# Tuning a minibinder against a bacterial PTS ascorbate transporter subunit IIC

The target is the bacterial PTS ascorbate transporter subunit IIC.

Target sequence: MADQDDSRKQVLLRLSTSLWRELAAWAAADFRSINGQIEFLLTDCVRQRKKREAYEESRRAEAGGTPGGPLEGG

Starting binder sequence: SEEEEEEEGEEVEVTVELPESDNLEELVELLLEDTQAEIKEAKKRGASPRALRRLKIVAAIYKAIIRSLRAS

This is the structural model for those sequences.
Amino acid sequence: MADQDDSRKQVLLRLSTSLWRELAAWAAADFRSINGQIEFLLTDCVRQRKKREAYEESRRAEAGGTPGGPLEGG
Amino acid sequence: SEEEEEEEGEEVEVTVELPESDNLEELVELLLEDTQAEIKEAKKRGASPRALRRLKIVAAIYKAIIRSLRAS
């Protein structure tokens, strides 16, 4: 069942053993696999950045379209 | 001292699924910058060692992703 824009690609990462062990502990605390924890962390940060961009775009639209702007009074 | 753990040490390979995007590498670079700035702010505020460690883990993951994307 196709979702809207939900395509993904597989990427191979090389992590130091030290980093792997710390990540494994974090994933276990969250009840996730290592792979799932990495995917969650990246996906969540992408979503947060998209929300920030949308917020900034909304502020520009508000600033550019307000009747109080330096437009002719009509 | 950000790179000393790459000295022919033990590494583990992990396969993950990431959102496909033409600008994925650029996006992850921006996320890394955000995370590094967050680490600096957290240190100034006296964040717990656990919170700082988690931020550093996230930054290291982003560096690994960027390296993989550049090598492909």
């Amino acid at each position: 069942m196709a979702d809207q824009d939900d395509s993904r690609k597989q990427v191979l990462l090389r992590l130091s053993t030290s980093l792997w062990r710390e990540l494994a502990a974090w994933a276990a605390a969250d009840f996730r696999s290592i792979n799932g924890q990495i995917e969650f962390l990246l996906t969540d940060c992408v979503r947060q950045r998209k929300k920030r961009e949308a917020y900034e775009e909304s502020r520009r639209a508000e600033a550019g379209g307000t009747p109080g702007g330096p437009l002719e009074g009509g | 001292s950000e790179e000393e753990e790459e000295e022919e040490g033990e590494e583990v390979e992990v396969t993950v699924e990431l959102p496909e995007s033409d600008n994925l590498e650029e996006l992850v670079e921006l996320l890394l910058e955000d995370t590094q700035a967050e680490i600096k702010e957290a240190k100034k505020r006296g964040a717990s060692p656990r919170a700082l460690r988690r931020l550093k883990i996230v930054a290291a993951i982003y560096k690994a992703i960027i390296r993989s994307l550049r090598a492909s």

The structures are computed, as is every verdict on whether a change strengthens, weakens or maintains binding; nothing is measured.

## 1. Y62F

Y62F is predicted to improve binding greatly. On the binder's second helix, Y62 rests against target L42 and C45, and F62 keeps both partners. The change removes only a hydroxyl, so the likely explanation is that this nonpolar patch prefers a ring with no polar group to strip of water. Y62F is carried forward as the current lead.

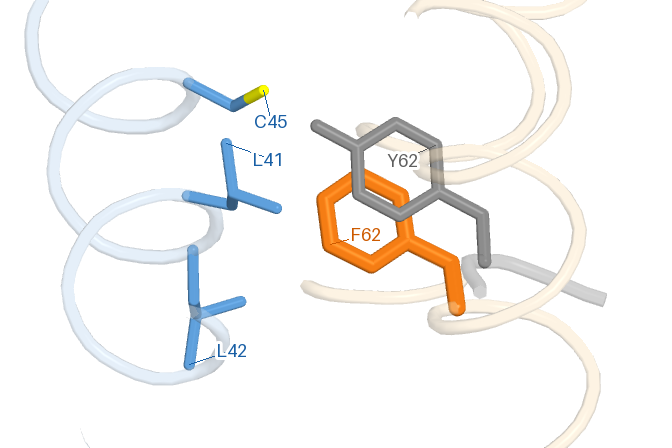
Binder change Y62F, with the old side chain in gray, the new one in orange, and target L41, L42 and C45 in blue. In every panel, a dashed line is a polar contact in that particular model; the description keeps to bonds found in a majority of the models.

## 2. S72Q

S72Q leaves predicted binding about the same. This is the binder's C-terminal residue, and neither serine nor the longer glutamine makes a lasting contact with the target. The current lead keeps S72.

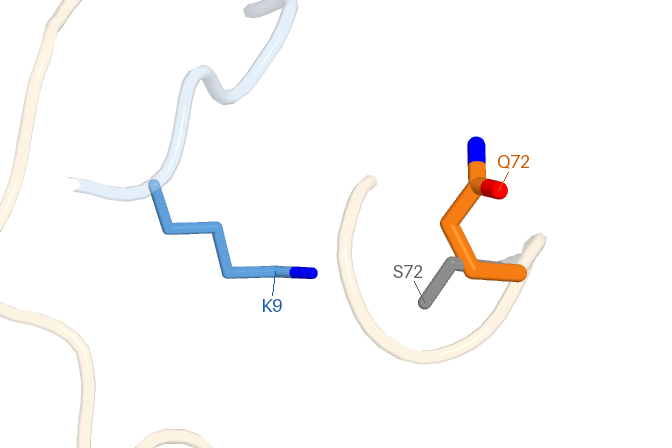
Binder change S72Q, shown with target K9.

## 3. R53I

The calculation is indifferent to R53I. Binder R53, on the second helix, lies against target E22, which isoleucine only grazes. Arginine looks like the natural partner for a glutamate, but this contact apparently contributes little. The change is not kept.

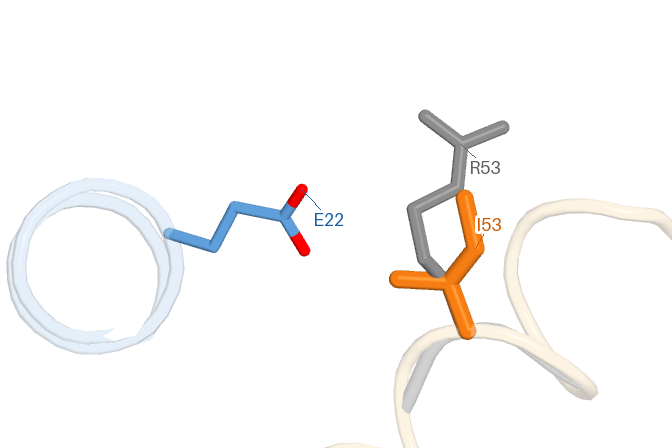
Binder change R53I, shown with target E22.

## 4. E7S, V14F and L31W

Together, E7S, V14F and L31W are predicted to impair binding severely. Binder loop residue 7 loses its hydrogen bond to target S16. On the binder's strand, F14 keeps the backbone pairing with target L13 and adds packing against L13, L15, W20, I34 and I38. On the first helix, W31 meets the same target residues as leucine: L42, C45 and V46.

Meanwhile, binder V16 stops packing against target V11, and binder L27 loses target V46. The large rings may be displacing their neighbors, though no single change can be blamed. All three are dropped.

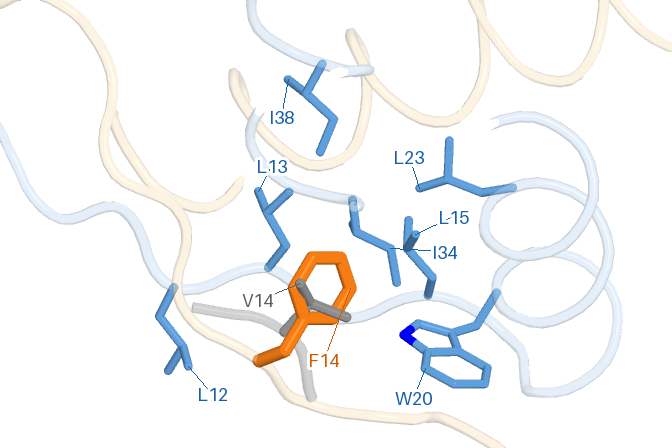
Binder change V14F among target L13, L15, W20, I34 and I38.

## 5. E17Q, L18V and R53Y

The mutant with E17Q, L18V and R53Y is disfavored by the calculation. On the binder's strand, Q17 trades a backbone hydrogen bond to target N35 for packing against R8. V18 still pairs with target K9 and touches L42, but neither it nor binder V16 now packs against target V11. Y53 stays against target E22.

Poorer coverage of the hydrophobic V11 is a plausible cost, although the changes are not separated. The current lead stands.

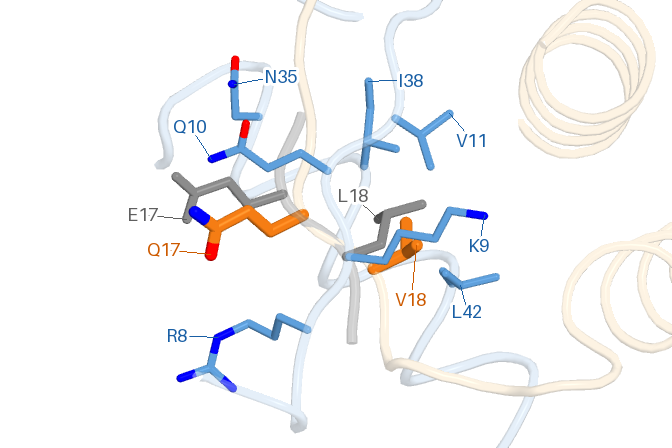
Binder changes L18V and E17Q, with target R8, K9, V11, N35 and L42.

## 6. V16H

V16H is predicted to preserve binding. This binder strand position keeps its backbone pairing with target V11 and its packing against N35 and I38. Histidine gives up packing against target V11 and L13, but hydrogen bonds to N35 and reaches E39. The polar gains may offset the nonpolar losses, so losing some V11 coverage is not always costly. V16 stays.

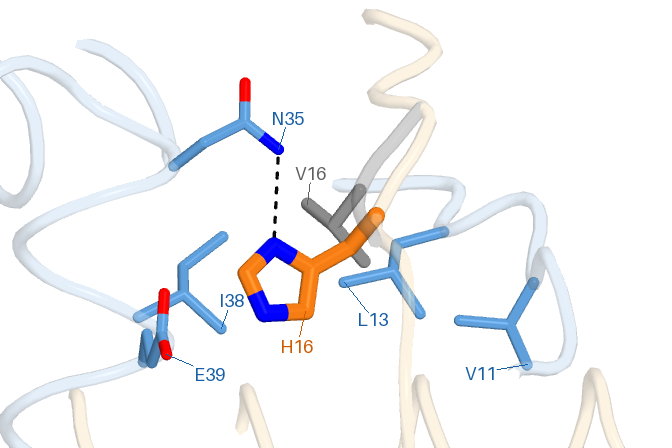
Binder change V16H, with target V11, L13, N35, I38 and E39.

## 7. E10Q, E17K and L30V

Combining E10Q, E17K and L30V makes little difference to computed binding. In the binder's loop, Q10 retains the backbone pairing with target T17, and on the first helix V30 still meets target R49. K17 lies against target R8, with its backbone hydrogen bond moving from target N35 to E39. Even a charge reversal is accommodated in this combination, but nothing is carried forward.

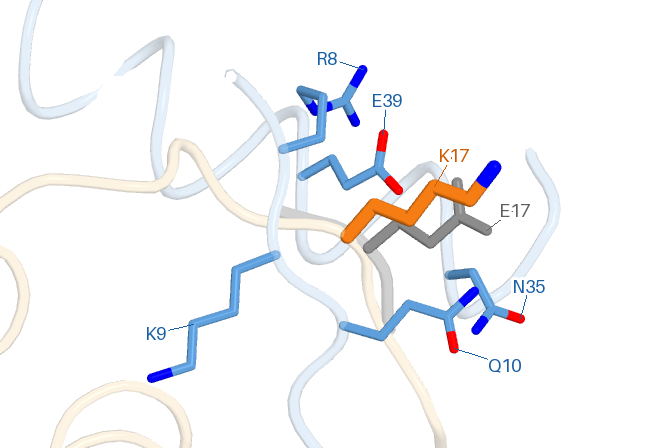
Binder change E17K, with target R8, N35 and E39.

## 8. V14M, E17S and E20F

The combination of V14M, E17S and E20F is favored by the calculation. M14 keeps its backbone pairing with target L13 and extends a flexible, nonpolar side chain to I34 and I38. S17 hydrogen bonds to target R8. In the loop after the strand, F20 keeps the backbone pairing with target S7 and lays its ring against D5, L42, T43 and V46. Binder P19 also settles against target E39 and L42.

Fuller coverage of the target's helical surface probably helps, though the credit cannot be divided. All three changes join Y62F in the current lead.

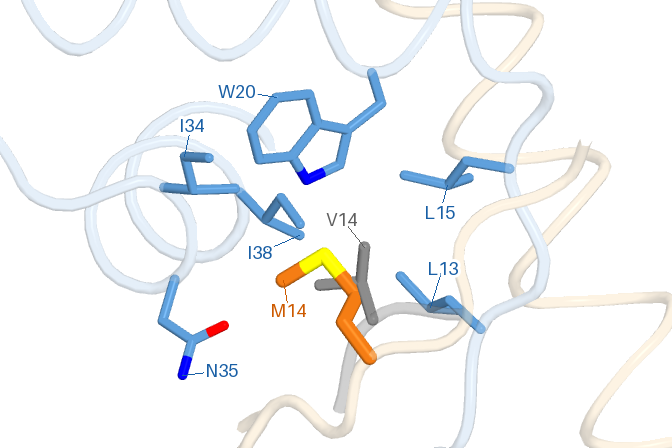
Binder change V14M, with target L13, I34, N35 and I38.

## 9. T35S

T35S comes out neutral in the calculation. Binder T35, on the first helix, only brushes target C45, and serine has no persistent contact. The lost methyl group seems to do little at the interface, and the current lead is unchanged.

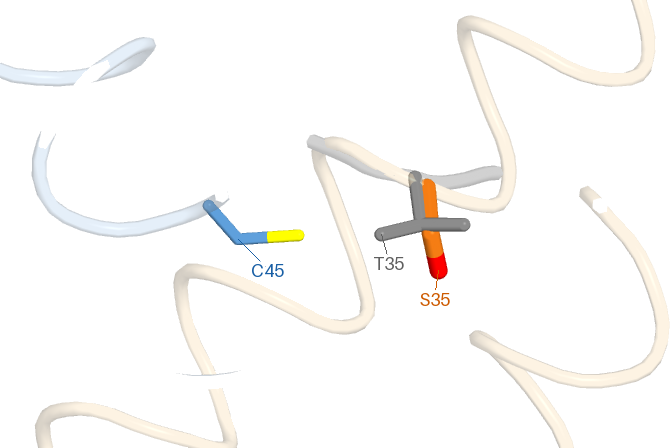
Binder change T35S, shown with target C45.

## 10. S17E, P19E and L30Q

S17E, P19E and L30Q together are strongly disfavored by the calculation. E17 rests against target R8 without serine's hydrogen bonds to it. E19 loses proline's packing against target E39 and L42, and only skims S7 and R8. Q30 adds a hydrogen bond to target R49.

Nearby, binder L18 loses target E39 and binder F20 loses target D5. This suggests that the end of the binder's strand sits less well, outweighing the new bond. The mutant is discarded.

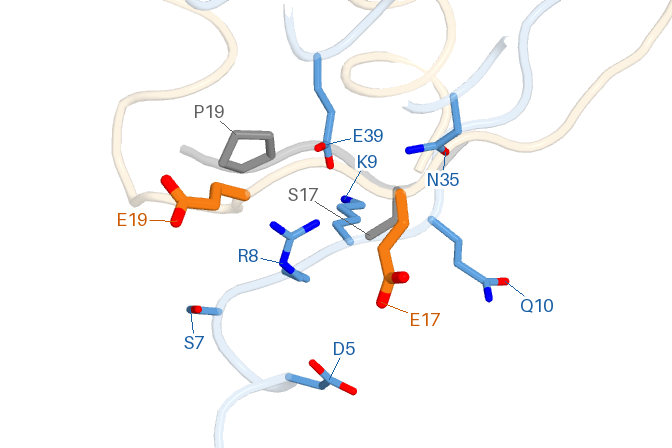
Binder changes S17E and P19E, with target D5, S7, R8 and E39.

## 11. S17D, P19A and F20E

The set S17D, P19A and F20E is predicted to impair binding. D17 makes backbone hydrogen bonds to target R8 and N35, but A19 hardly reaches the surface that proline covers. E20 keeps the pairing with target S7 while giving up the ring's contacts with D5, L42, T43 and V46. Lost nonpolar packing at binder positions 19 and 20 is a reasonable suspect. None of these is kept.

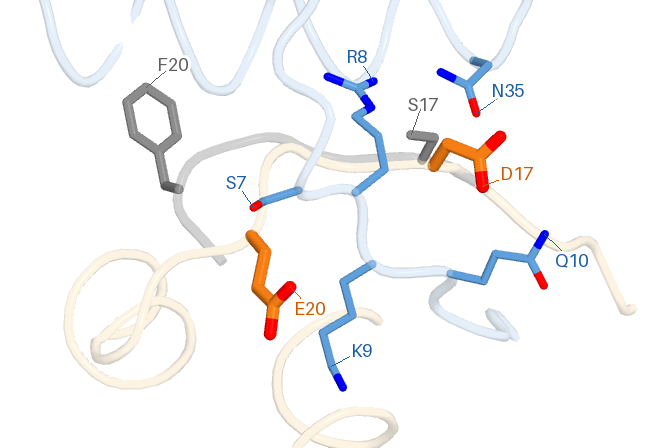
Binder changes F20E and S17D, with the old binder overlaid on the new pose beside target S7, R8, K9 and N35.

## 12. I61V

With I61V, predicted binding holds steady. Binder I61, on the second helix, contacts target L23, and so does valine. A slightly smaller branched hydrophobe appears sufficient, but it offers no advantage, so I61 remains.

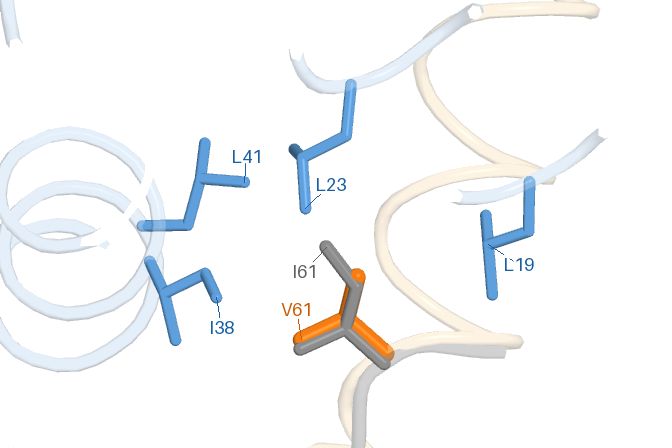
Binder change I61V among target L19, L23, I38 and L41.

## 13. I61H

I61H is predicted to impair binding sharply. Isoleucine sits against target L23, whereas the histidine mutant cannot be placed reliably, so its contacts are uncertain. A polar ring is presumably a poor match for a hydrophobic site that accepts isoleucine or valine. The current lead stands.

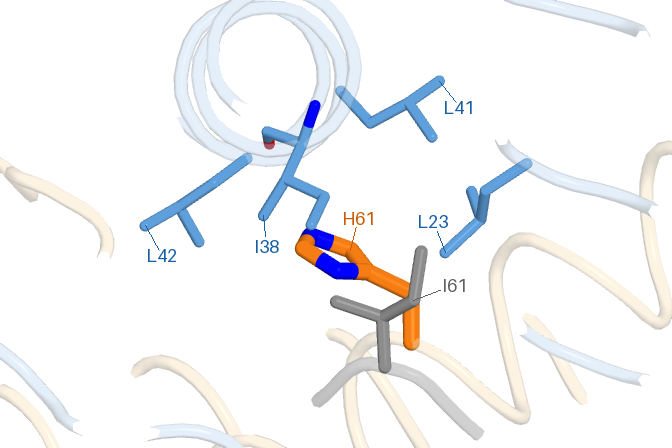
Binder change I61H, with target L23, I38, L41 and L42.

## 14. E11D, V16H and L18K

The calculation heavily disfavors the mutant carrying E11D, V16H and L18K. The binder shifts, and its strand pairing slips by two residues: E10 moves from target T17 to L15, V12 from target L15 to L13, and residue 16 from target V11 to K9. D11 forms a salt bridge with target R14, while K18 finds no stable partner.

V16H alone is neutral in mutant 6, so suspicion falls on putting a charge where leucine covers target V11 and L42. E11D or the combination could also contribute. All are dropped.

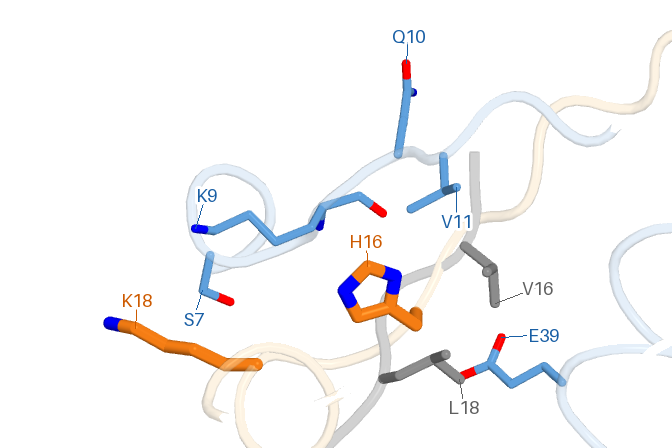
Binder changes V16H and L18K, with the old binder overlaid on the new pose beside target K9, V11 and E39.

## 15. R53L

R53L has no appreciable effect on computed binding. In the current lead, R53 forms a salt bridge with target E22, which leucine scarcely reaches. As with R53I, the contact seems dispensable, perhaps because water competes well for these charges. R53 is retained.

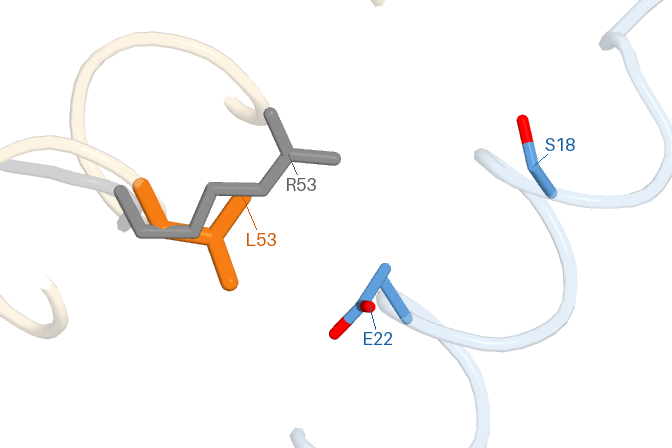
Binder change R53L, with target S18 and E22.

## 16. L31F

L31F is disfavored by the calculation. Leucine contacts target C45 and V46, and phenylalanine adds L42 and R49. Elsewhere, however, binder T15 and S21 lose backbone hydrogen bonds to target N35 and D5, respectively, and binder V16 loses target I38. Extra bulk here may unseat other parts of the interface, which would also fit the mutant containing L31W. L31 stays.

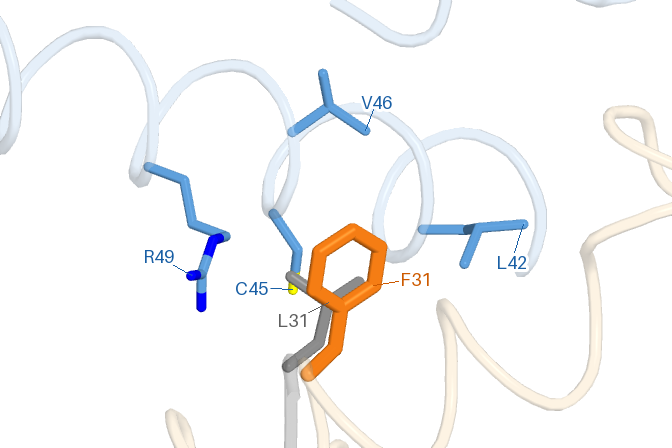
Binder change L31F, with target L42, C45, V46 and R49.

## 17. L18I, R54V and L69W

A large loss of binding is predicted for L18I, R54V and L69W together. I18 keeps target K9, V11 and L42 but loses E39, and neighboring binder P19 loses target L42. On the second helix, V54 still meets target W26, while W69 gives up leucine's contact with target K9. Branching close to the backbone at position 18 might disturb local packing, but either helix change could matter too. The mutant is set aside.

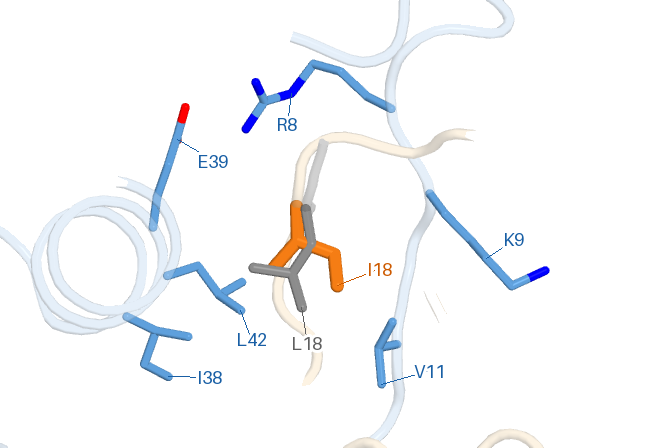
Binder change L18I, with target K9, V11, E39 and L42.

## 18. E11L, S17E and S68A

E11L, S17E and S68A jointly leave modelled binding about where it is. L11 has only a glancing contact with target L15, and A68 loses serine's hydrogen bond to the backbone of target L12. E17 forms a salt bridge with target R8, which may compensate. Since S17E is tolerated here, P19E becomes a likelier cause of the result in mutant 10. The current lead is unchanged.

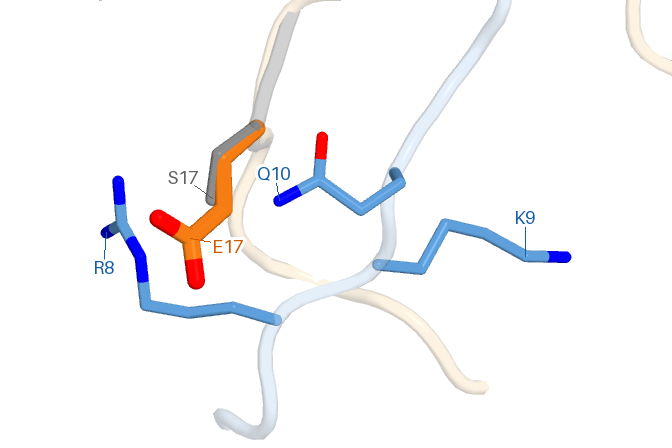
Binder change S17E, with target R8, K9 and Q10.

## 19. L18Y, R53Y and A60V

L18Y with R53Y and A60V is predicted to impair binding greatly. Y18 keeps target K9, E39 and L42 but loses V11, and binder P19 comes away from target E39 and L42. Y53 and V60 keep their respective target partners, E22 and L19, although the salt bridge to E22 goes. Position 53 tolerates other changes, so a poorly fitting Y18 is a plausible cause, without ruling out the rest. None is adopted.

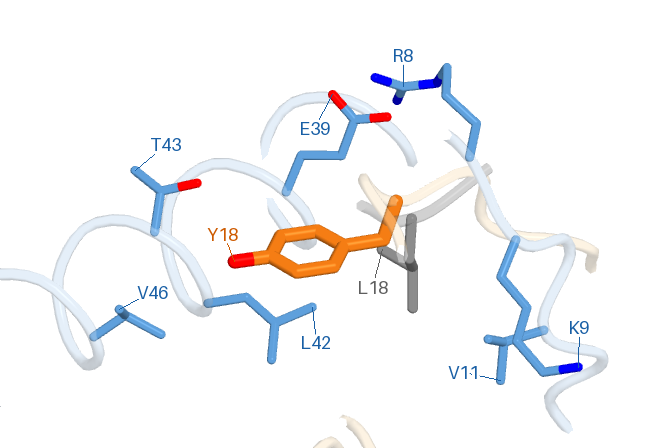
Binder change L18Y, with target K9, V11, E39 and L42.

## What this target wants from a binder

The best design is mutant 8, which carries V14M, E17S, E20F and Y62F. It is predicted to bind far better than the starting binder, and its interface is modelled with confidence.

Final binder sequence: SEEEEEEEGEEVEMTVSLPFSDNLEELVELLLEDTQAEIKEAKKRGASPRALRRLKIVAAIFKAIIRSLRAS

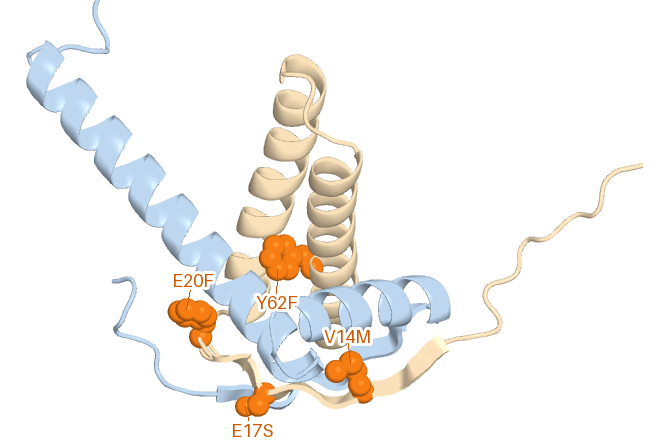
The final complex, with the target in pale blue, the binder in pale orange, and side chains that differ from the start as orange spheres.

The predictions favor a binder whose residues 10 to 20 pair, backbone to backbone, with the target from T17 back to S7. Nonpolar side chains along this stretch also cover the target's helical surface: flexible M14 on target I34 and I38, P19 on target E39 and L42, and aromatic F20 on target L42, T43 and V46. Leucine looks best at binder position 18, against target V11 and L42. The evidence for these four side chains comes entirely from combined changes.

On the binder's helices, the predictions favor hydrophobes of the right size: leucine at 31, isoleucine or valine at 61, and phenylalanine over tyrosine at 62, the only gain traced to a single change. Binder D34 forms salt bridges with target R49 and R52, though its contribution is untested. Binder positions 35, 53 and 72 tolerate the single changes tried, 16 accepts histidine alone, and 17 can accommodate several polar residues.

The calculations argue against aromatic bulk at binder position 31 and histidine at 61 and, less directly, against replacing L18 or P19. Extra contacts at one position are no guarantee of better predicted binding, especially when they cost the strand its packing or its register.